The target is a zinc/iron-chelating domain-containing protein from Rhodocyclales. The site is a spread of strands and loops, with a little helix, where aromatic side chains lie among charged ones.

Target sequence: MNKQKLRRTPPQELAVAAAGYQREAVIPHCPTCAAPCCKLDKLVLELEWAQLKGLWQLEESRKAFDKRLATGRGPIEIRPANGLYYAHSKPCPAFDAACGCTVYTTPLKPVGCSDFPVYENEGEIMADLRCEAVDLEALKAALTRDLGPDTRIKQSADRDFPFLVTLSVQR

The starting design is a helical minibinder of 64 residues: MTEEQKKELLSIIRSLIKKGASDWTIFNAILDFAERHGAIEIFAKLGIPFNMSQSIYKLVRELE

Backbone model:
Amino acid sequence: MNKQKLRRTPPQELAVAAAGYQREAVIPHCPTCAAPCCKLDKLVLELEWAQLKGLWQLEESRKAFDKRLATGRGPIEIRPANGLYYAHSKPCPAFDAACGCTVYTTPLKPVGCSDFPVYENEGEIMADLRCEAVDLEALKAALTRDLGPDTRIKQSADRDFPFLVTLSVQR
Amino acid sequence: MTEEQKKELLSIIRSLIKKGASDWTIFNAILDFAERHGAIEIFAKLGIPFNMSQSIYKLVRELE
Repeated sequence: MNKQKLRRTPPQELAVAAAGYQREAVIPHCPTCAAPCCKLDKLVLELEWAQLKGLWQLEESRKAFDKRLATGRGPIEIRPANGLYYAHSKPCPAFDAACGCTVYTTPLKPVGCSDFPVYENEGEIMADLRCEAVDLEALKAALTRDLGPDTRIKQSADRDFPFLVTLSVQR
Repeated sequence: MTEEQKKELLSIIRSLIKKGASDWTIFNAILDFAERHGAIEIFAKLGIPFNMSQSIYKLVRELE
């Protein structure tokens, strides 16, 4: 007789399930979203030079661009820090009002965009309710479908971030 | 960072979260704090590739 134990789902399985929910429920909604996140009014993109160069279609060297930023002649929506570029406050160039993200599934899509609004964090699912496409009951149903009918999900609010919900997923 | 600096930064971030500040506003406050105090180690906690909300969340948990 096997002893039945509740165990946390492996992080990789959670990451795959989160990506599935994003692909099936979130991304298709983006063209009709009332407040698209790619407008960067709520979020900030963390970009490596190659992604910035490709997304902003820059023709200059990194050194020349960095000099423009340092002298106040670069785009105001780009702040350099920590060897990276942070895009904010103006729409991402890859956002199209009719189609949504035009670089989805390409190497130009920043990984941070792939981890919003639903992602794995330290063995749990995080859901960011600032995305209107997140439906917690639909997300729980999708998790149970993907991970098995014996999946148990405990929802908790974050003590600091009112828009974050944690789903503890056990089988 | 000193324990006093950690507590000050945590207080700043939590205050901004309570006010509904954007990720950009919170991020700028973190960067300005790091520059004022020479706390370059804060940048090691803002890992890549993350969206800014994940980076801020992880920093808050680290400062506790």

All structures and outcomes here are computed predictions, not laboratory measurements.

At the start, the binder's second helix lies against target R79, Y86 and H88, while its fourth runs past target Y119 to the loop carrying D158 through F161. Each variant is built on the best design so far, the baseline.

The first variant makes two changes in helix 4, Q54F and K58N. The glutamine rests against target Y119, and the lysine just grazes target N121. The variant's predicted grip on the target is no tighter or looser than before. F54 lies against both Y119 and N121, and N58 hydrogen-bonds to N121, while binder M52 loses contact with target E46. Gains and losses may cancel, and neither change is kept.

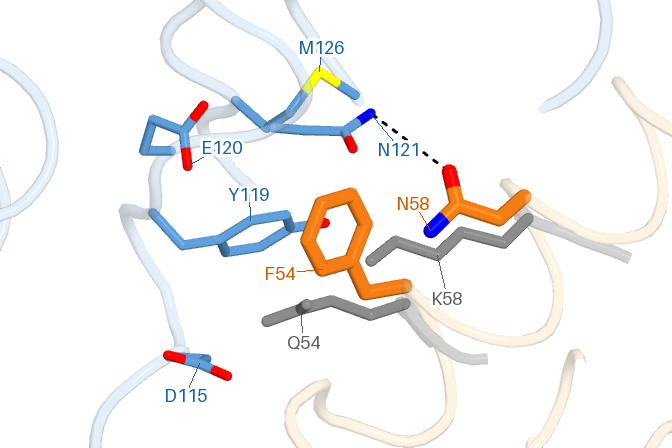
Q54F and K58N near target Y119 and N121, with old side chains in gray, new ones in orange and target residues in blue. In every panel, a dashed line is a polar contact in that particular model; the text follows the consensus of the predictions, so the two can differ.

I48Y alters the loop before helix 4, where the isoleucine only brushes target E46 and L84. Judged against the baseline, this variant's modelled hold on the target is firmer. Yet the tyrosine merely grazes E46, and binder M52 again loses its contact with that residue, so the contacts do not explain the gain. I48Y is carried forward.

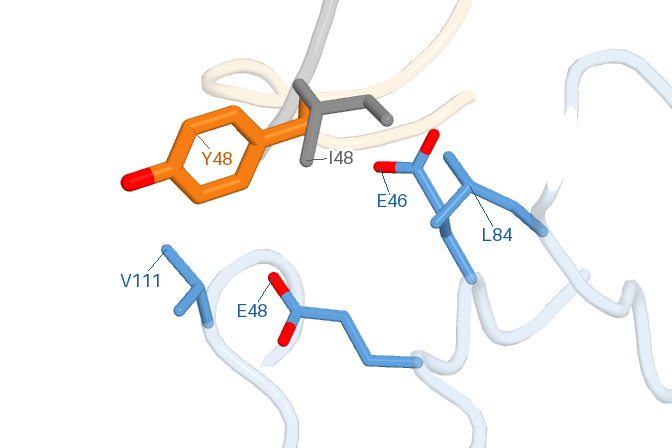
I48Y beside target E46, L84 and V111.

Next comes Q54F alone, replacing the glutamine that rests on target Y119. Compared with the baseline, it produces looser predicted binding. The ring reaches target Y119, N121 and M126, but hydrogen bonds from binder D23 and N51 to the backbone of target K42 and D115 disappear, as does the contact of binder V60 with target F161. Fitting the ring in may disturb the wider interface. Its earlier neutral showing came with K58N and without I48Y, and either difference could matter. Q54 stays.

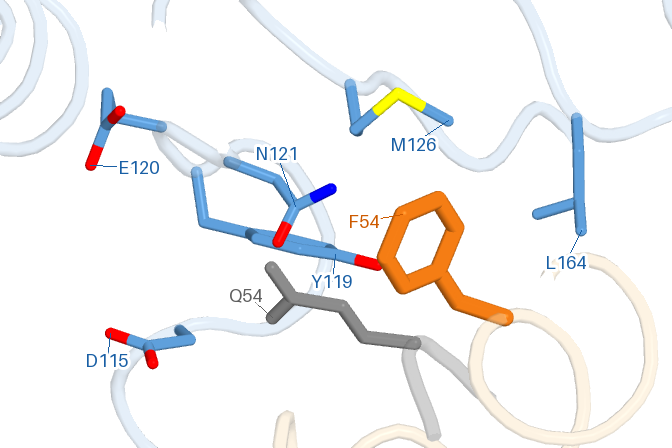
Q54F among target Y119, N121 and M126.

N28W puts a large ring in helix 2, where the asparagine hydrogen-bonds to target R79. In this variant, predicted recognition of the target is poorer than in the baseline. The tryptophan lies against R79 without that hydrogen bond, and the backbone hydrogen bond between binder F43 and target N82 also goes. The added surface apparently cannot repay the lost polar contacts, so N28 remains.

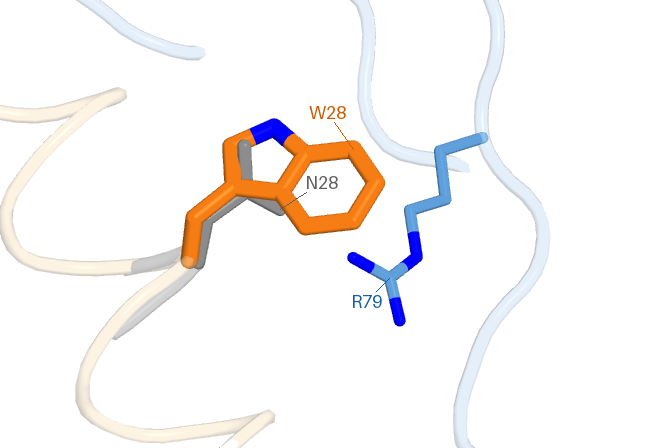
N28W next to target R79.

F43Y adds a hydroxyl to a helix 3 residue that leans on target N82 and shares a backbone hydrogen bond with it. With F43Y in place, the binder is predicted to match the baseline. The tyrosine makes the same contacts, and its hydroxyl seems to find nothing useful to do. The change is set aside.

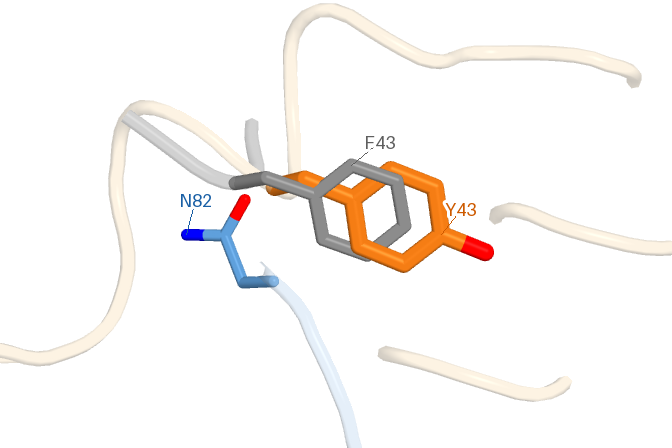
F43Y next to target N82.

F43K and K58R arrive together. Binder F43 has those same contacts with target N82, while K58 now hydrogen-bonds to target N121 and forms a salt bridge with target E122. If the pair goes ahead, the baseline is expected to be outperformed as a binder. K43 keeps the backbone hydrogen bond but gives up the ring's packing. R58 keeps both polar contacts and also lies against E122, and binder W24 and N28 gain packing against target Y86 and R79, respectively. Arginine's broad, flat end may suit this acidic spot, but neither change is tested alone, so the credit belongs to the pair. Both are carried forward.

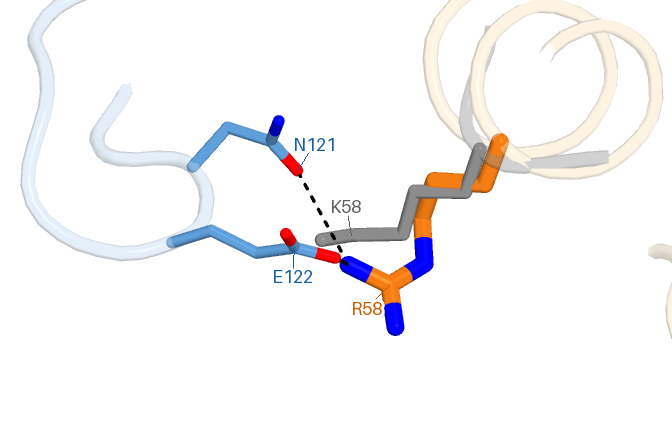
K58R with target N121 and E122.

F50K replaces a binder loop residue that hardly reaches target E46. The variant's computed grip is about the same as before. The lysine skims target E46, G112 and D115 without forming a salt bridge, which suggests that a positive charge gains little merely by being near acids. F50 is retained.

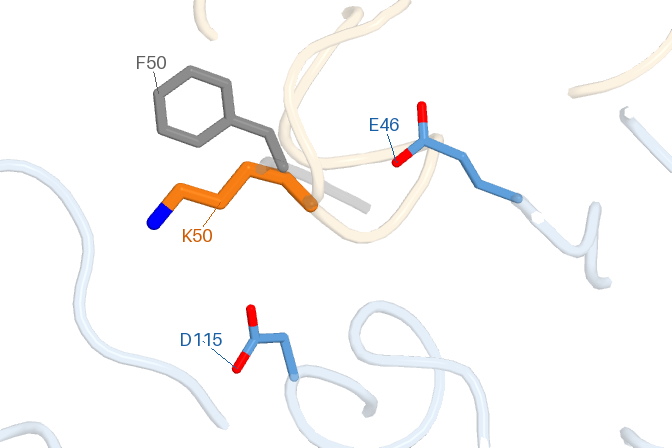
F50K near target E46 and D115.

Y48L revisits the loop tyrosine, which in the present baseline makes a backbone hydrogen bond with target E46 and rests on target V111. Judged against that baseline, the predicted hold is neither firmer nor looser. The leucine settles against target E46, E48 and L84, while binder W24, N28 and Q54 each lose some packing. The new local fit may offset those losses. Y48 stays.

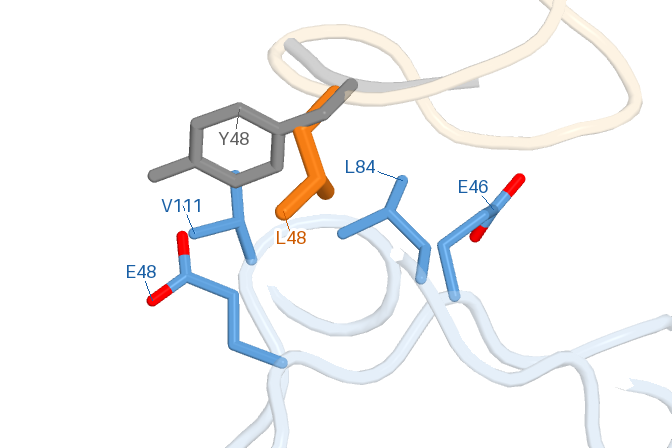
Y48L among target E46, E48, L84 and V111.

F27A removes the helix 2 ring that sits against target Y86. Compared with the baseline, it produces far looser predicted binding. The binder can no longer be placed on the target with confidence, so there are no new contacts to read. The likely inference is that this aromatic pairing anchors helix 2, and a methyl group cannot fill the space. F27 is kept.

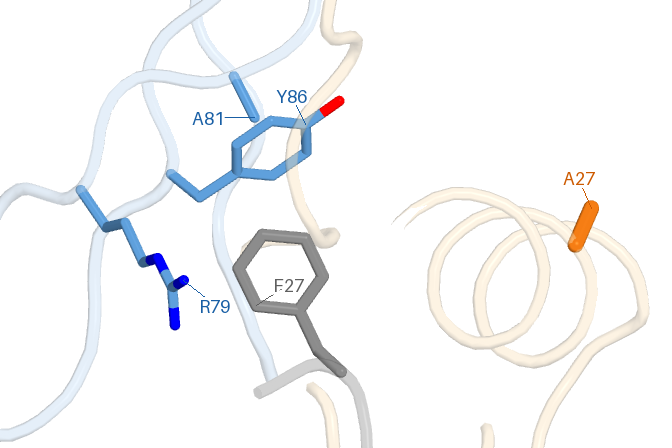
F27A laid onto the earlier design's pose, with target R79, A81 and Y86.

Y48N puts a small polar residue in place of the tyrosine that contacts target E46 and V111. Modelled recognition of the target is poorer than in the baseline. The asparagine only brushes E46, and in helix 2, binder W24 loses its packing against target Y86, as do N28 and L31 against target R79. The loop may need a larger, more hydrophobic side chain, though shape must also count, since isoleucine fares worse than tyrosine and leucine does not. The change is dropped.

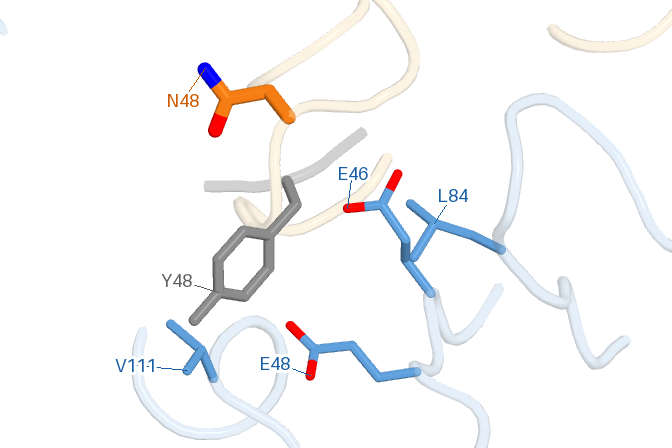
Y48N near target E46, L84 and V111.

V60H changes a helix 4 valine that touches target F161. With V60H in place, the binder is predicted to underperform the baseline. The histidine contacts target D160 as well as F161, but binder R14 loses its packing against D160, and binder Y57 trades packing for a hydrogen bond at target D158. A compact nonpolar side chain probably suits the F161 ring better than a larger, polar one. V60 remains.

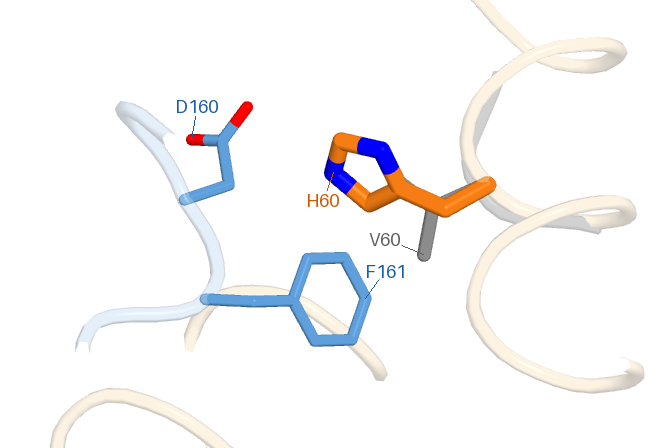
V60H beside target D160 and F161.

Y57E and E64K are made together. Binder Y57 lies against target M126, D158, F161 and L164, while the terminal E64 forms a salt bridge with target R159 and sits near the like charge of target D160. If these changes go ahead, the baseline is expected to be by far the better binder. K64 does pair with D160, but E57 keeps only the F161 and L164 contacts and brings a negative charge close to D158. Swapping a ring for a carboxylate on a hydrophobic patch beside an acid is the likelier culprit, although the two effects are not separated. Neither change is kept.

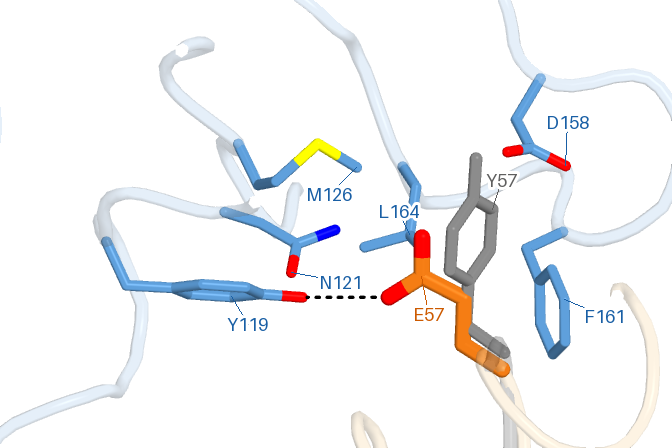
Y57E among target M126, D158, F161 and L164.

S53I replaces a serine early in helix 4 that hydrogen-bonds to target R130. The variant's predicted grip on the target is tighter than before. The isoleucine gives up that bond and nestles against target F161 and F163, while binder N51 gains contact with target Y119. Covering these aromatic rings with a branched hydrocarbon seems worth more than a hydrogen bond that water could also supply. S53I joins the baseline.

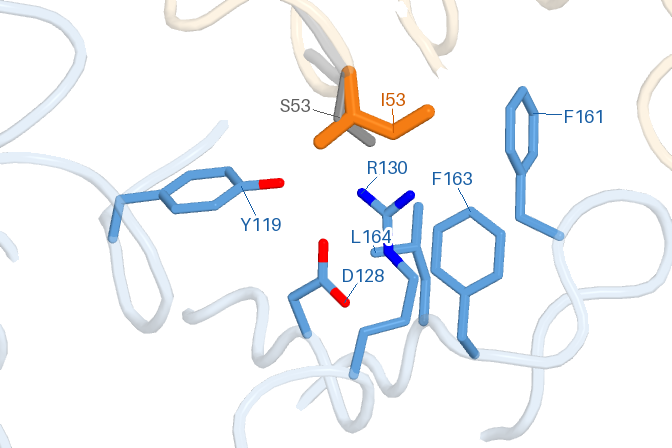
S53I with target R130, F161 and F163.

L46Y and Q54M pair a loop change with one in helix 4. Binder L46 only skims target E46, N82 and Y86. Binder Q54 by now lies against target Y119 and N121, and hydrogen-bonds to N121 and the backbone of target E120. Judged against the baseline, the variant's computed hold is looser. Y46 hydrogen-bonds with target E46 and E48 and rests on E48 and L84, but M54 touches only target L164. The whole binder shifts, losing the salt bridge from its R14 to target D160 and the backbone hydrogen bond from its K43 to target N82. Either change could drive that shift, and both are discarded.

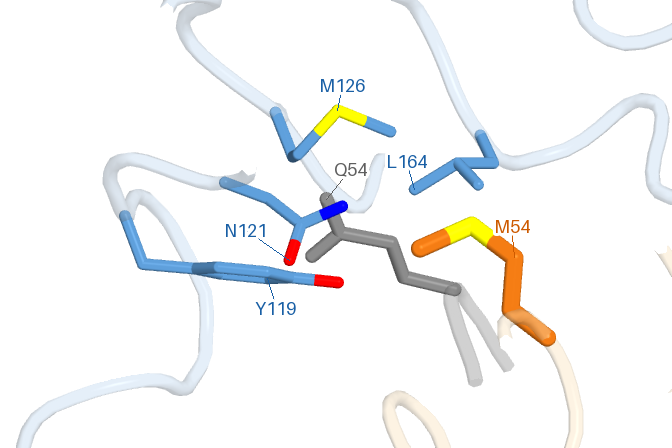
Q54M near target Y119, N121 and L164, with the old binder laid onto the new pose.

Y48L is now tried on the baseline containing I53, where the tyrosine still has its backbone hydrogen bond with target E46 and its contact with target V111. The change produces about equivalent predicted binding. Leucine preserves both interactions and adds packing against target E46 and L84, while binder Y57 loses contact with target D158. As before, an aromatic ring appears unnecessary here, but with no clear gain Y48 stays.

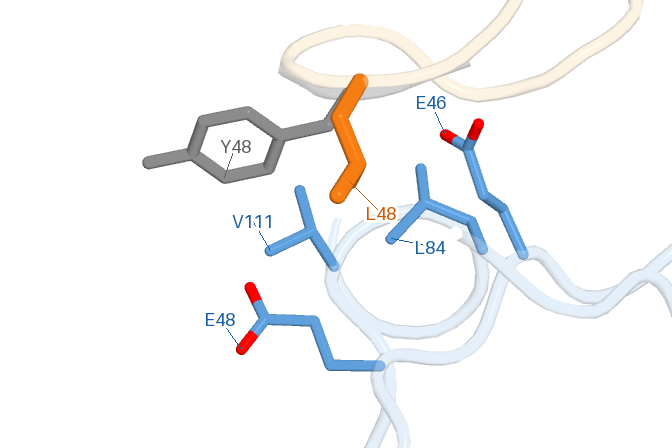
Y48L with target E46, L84 and V111.

D32Y and A44E alter helices 2 and 3. The aspartate forms a salt bridge with target R79, and the alanine scarcely reaches target N82. In this variant, predicted recognition of the target is about equal to that of the baseline. Neither new side chain keeps a steady contact with the target, though binder S22 picks one up with target K42. The salt bridge therefore looks dispensable, at least in this combination. Neither change is adopted.

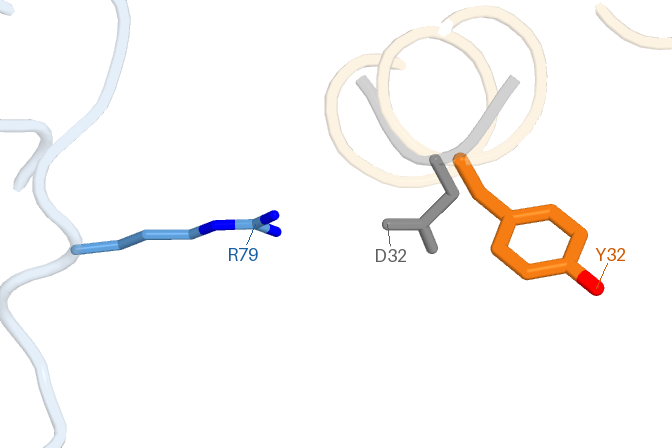
D32Y near target R79.

The best design overall carries F43K, I48Y, S53I and K58R. It is predicted to bind far better than the starting design, and its interface is modelled with confidence.

Final sequence: MTEEQKKELLSIIRSLIKKGASDWTIFNAILDFAERHGAIEIKAKLGYPFNMIQSIYRLVRELE

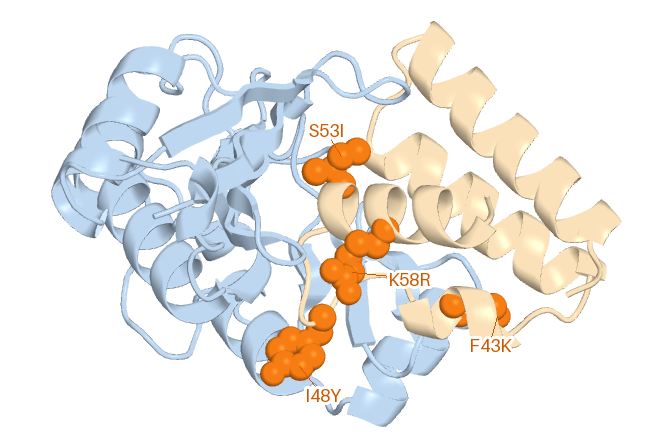
The final complex, with the target in pale blue, the binder in pale orange and the side chains that differ from the start as orange spheres.

For this target, the predictions favor two hydrophobic footholds bordered by polar contacts. In binder helix 2, they favor the F27 ring against target Y86, with W24 alongside and N28 hydrogen-bonding to target R79. In helix 4, they favor nonpolar cover around target F161: a branched hydrophobe at binder position 53, a compact one at 60 and probably an aromatic ring at 57. In the binder loop, position 48 does best with tyrosine or leucine. At the polar margin, the predictions support keeping binder Q54 near target Y119 and N121, and taking K43 and R58 as a pair, with the arginine facing target E122. Binder R14 and R61 form salt bridges with the target's acidic loop, though no variant tests them.

The predictions argue against stripping the ring from binder position 27, or placing tryptophan at 28, asparagine at 48 or histidine at 60. They probably also disfavor an acid at 57, and no variant with a hydrophobic residue at 54 comes out ahead. Extra local contacts are a poor guide on their own, because several variants gain them while losing hydrogen bonds or packing elsewhere, and are predicted to bind less well.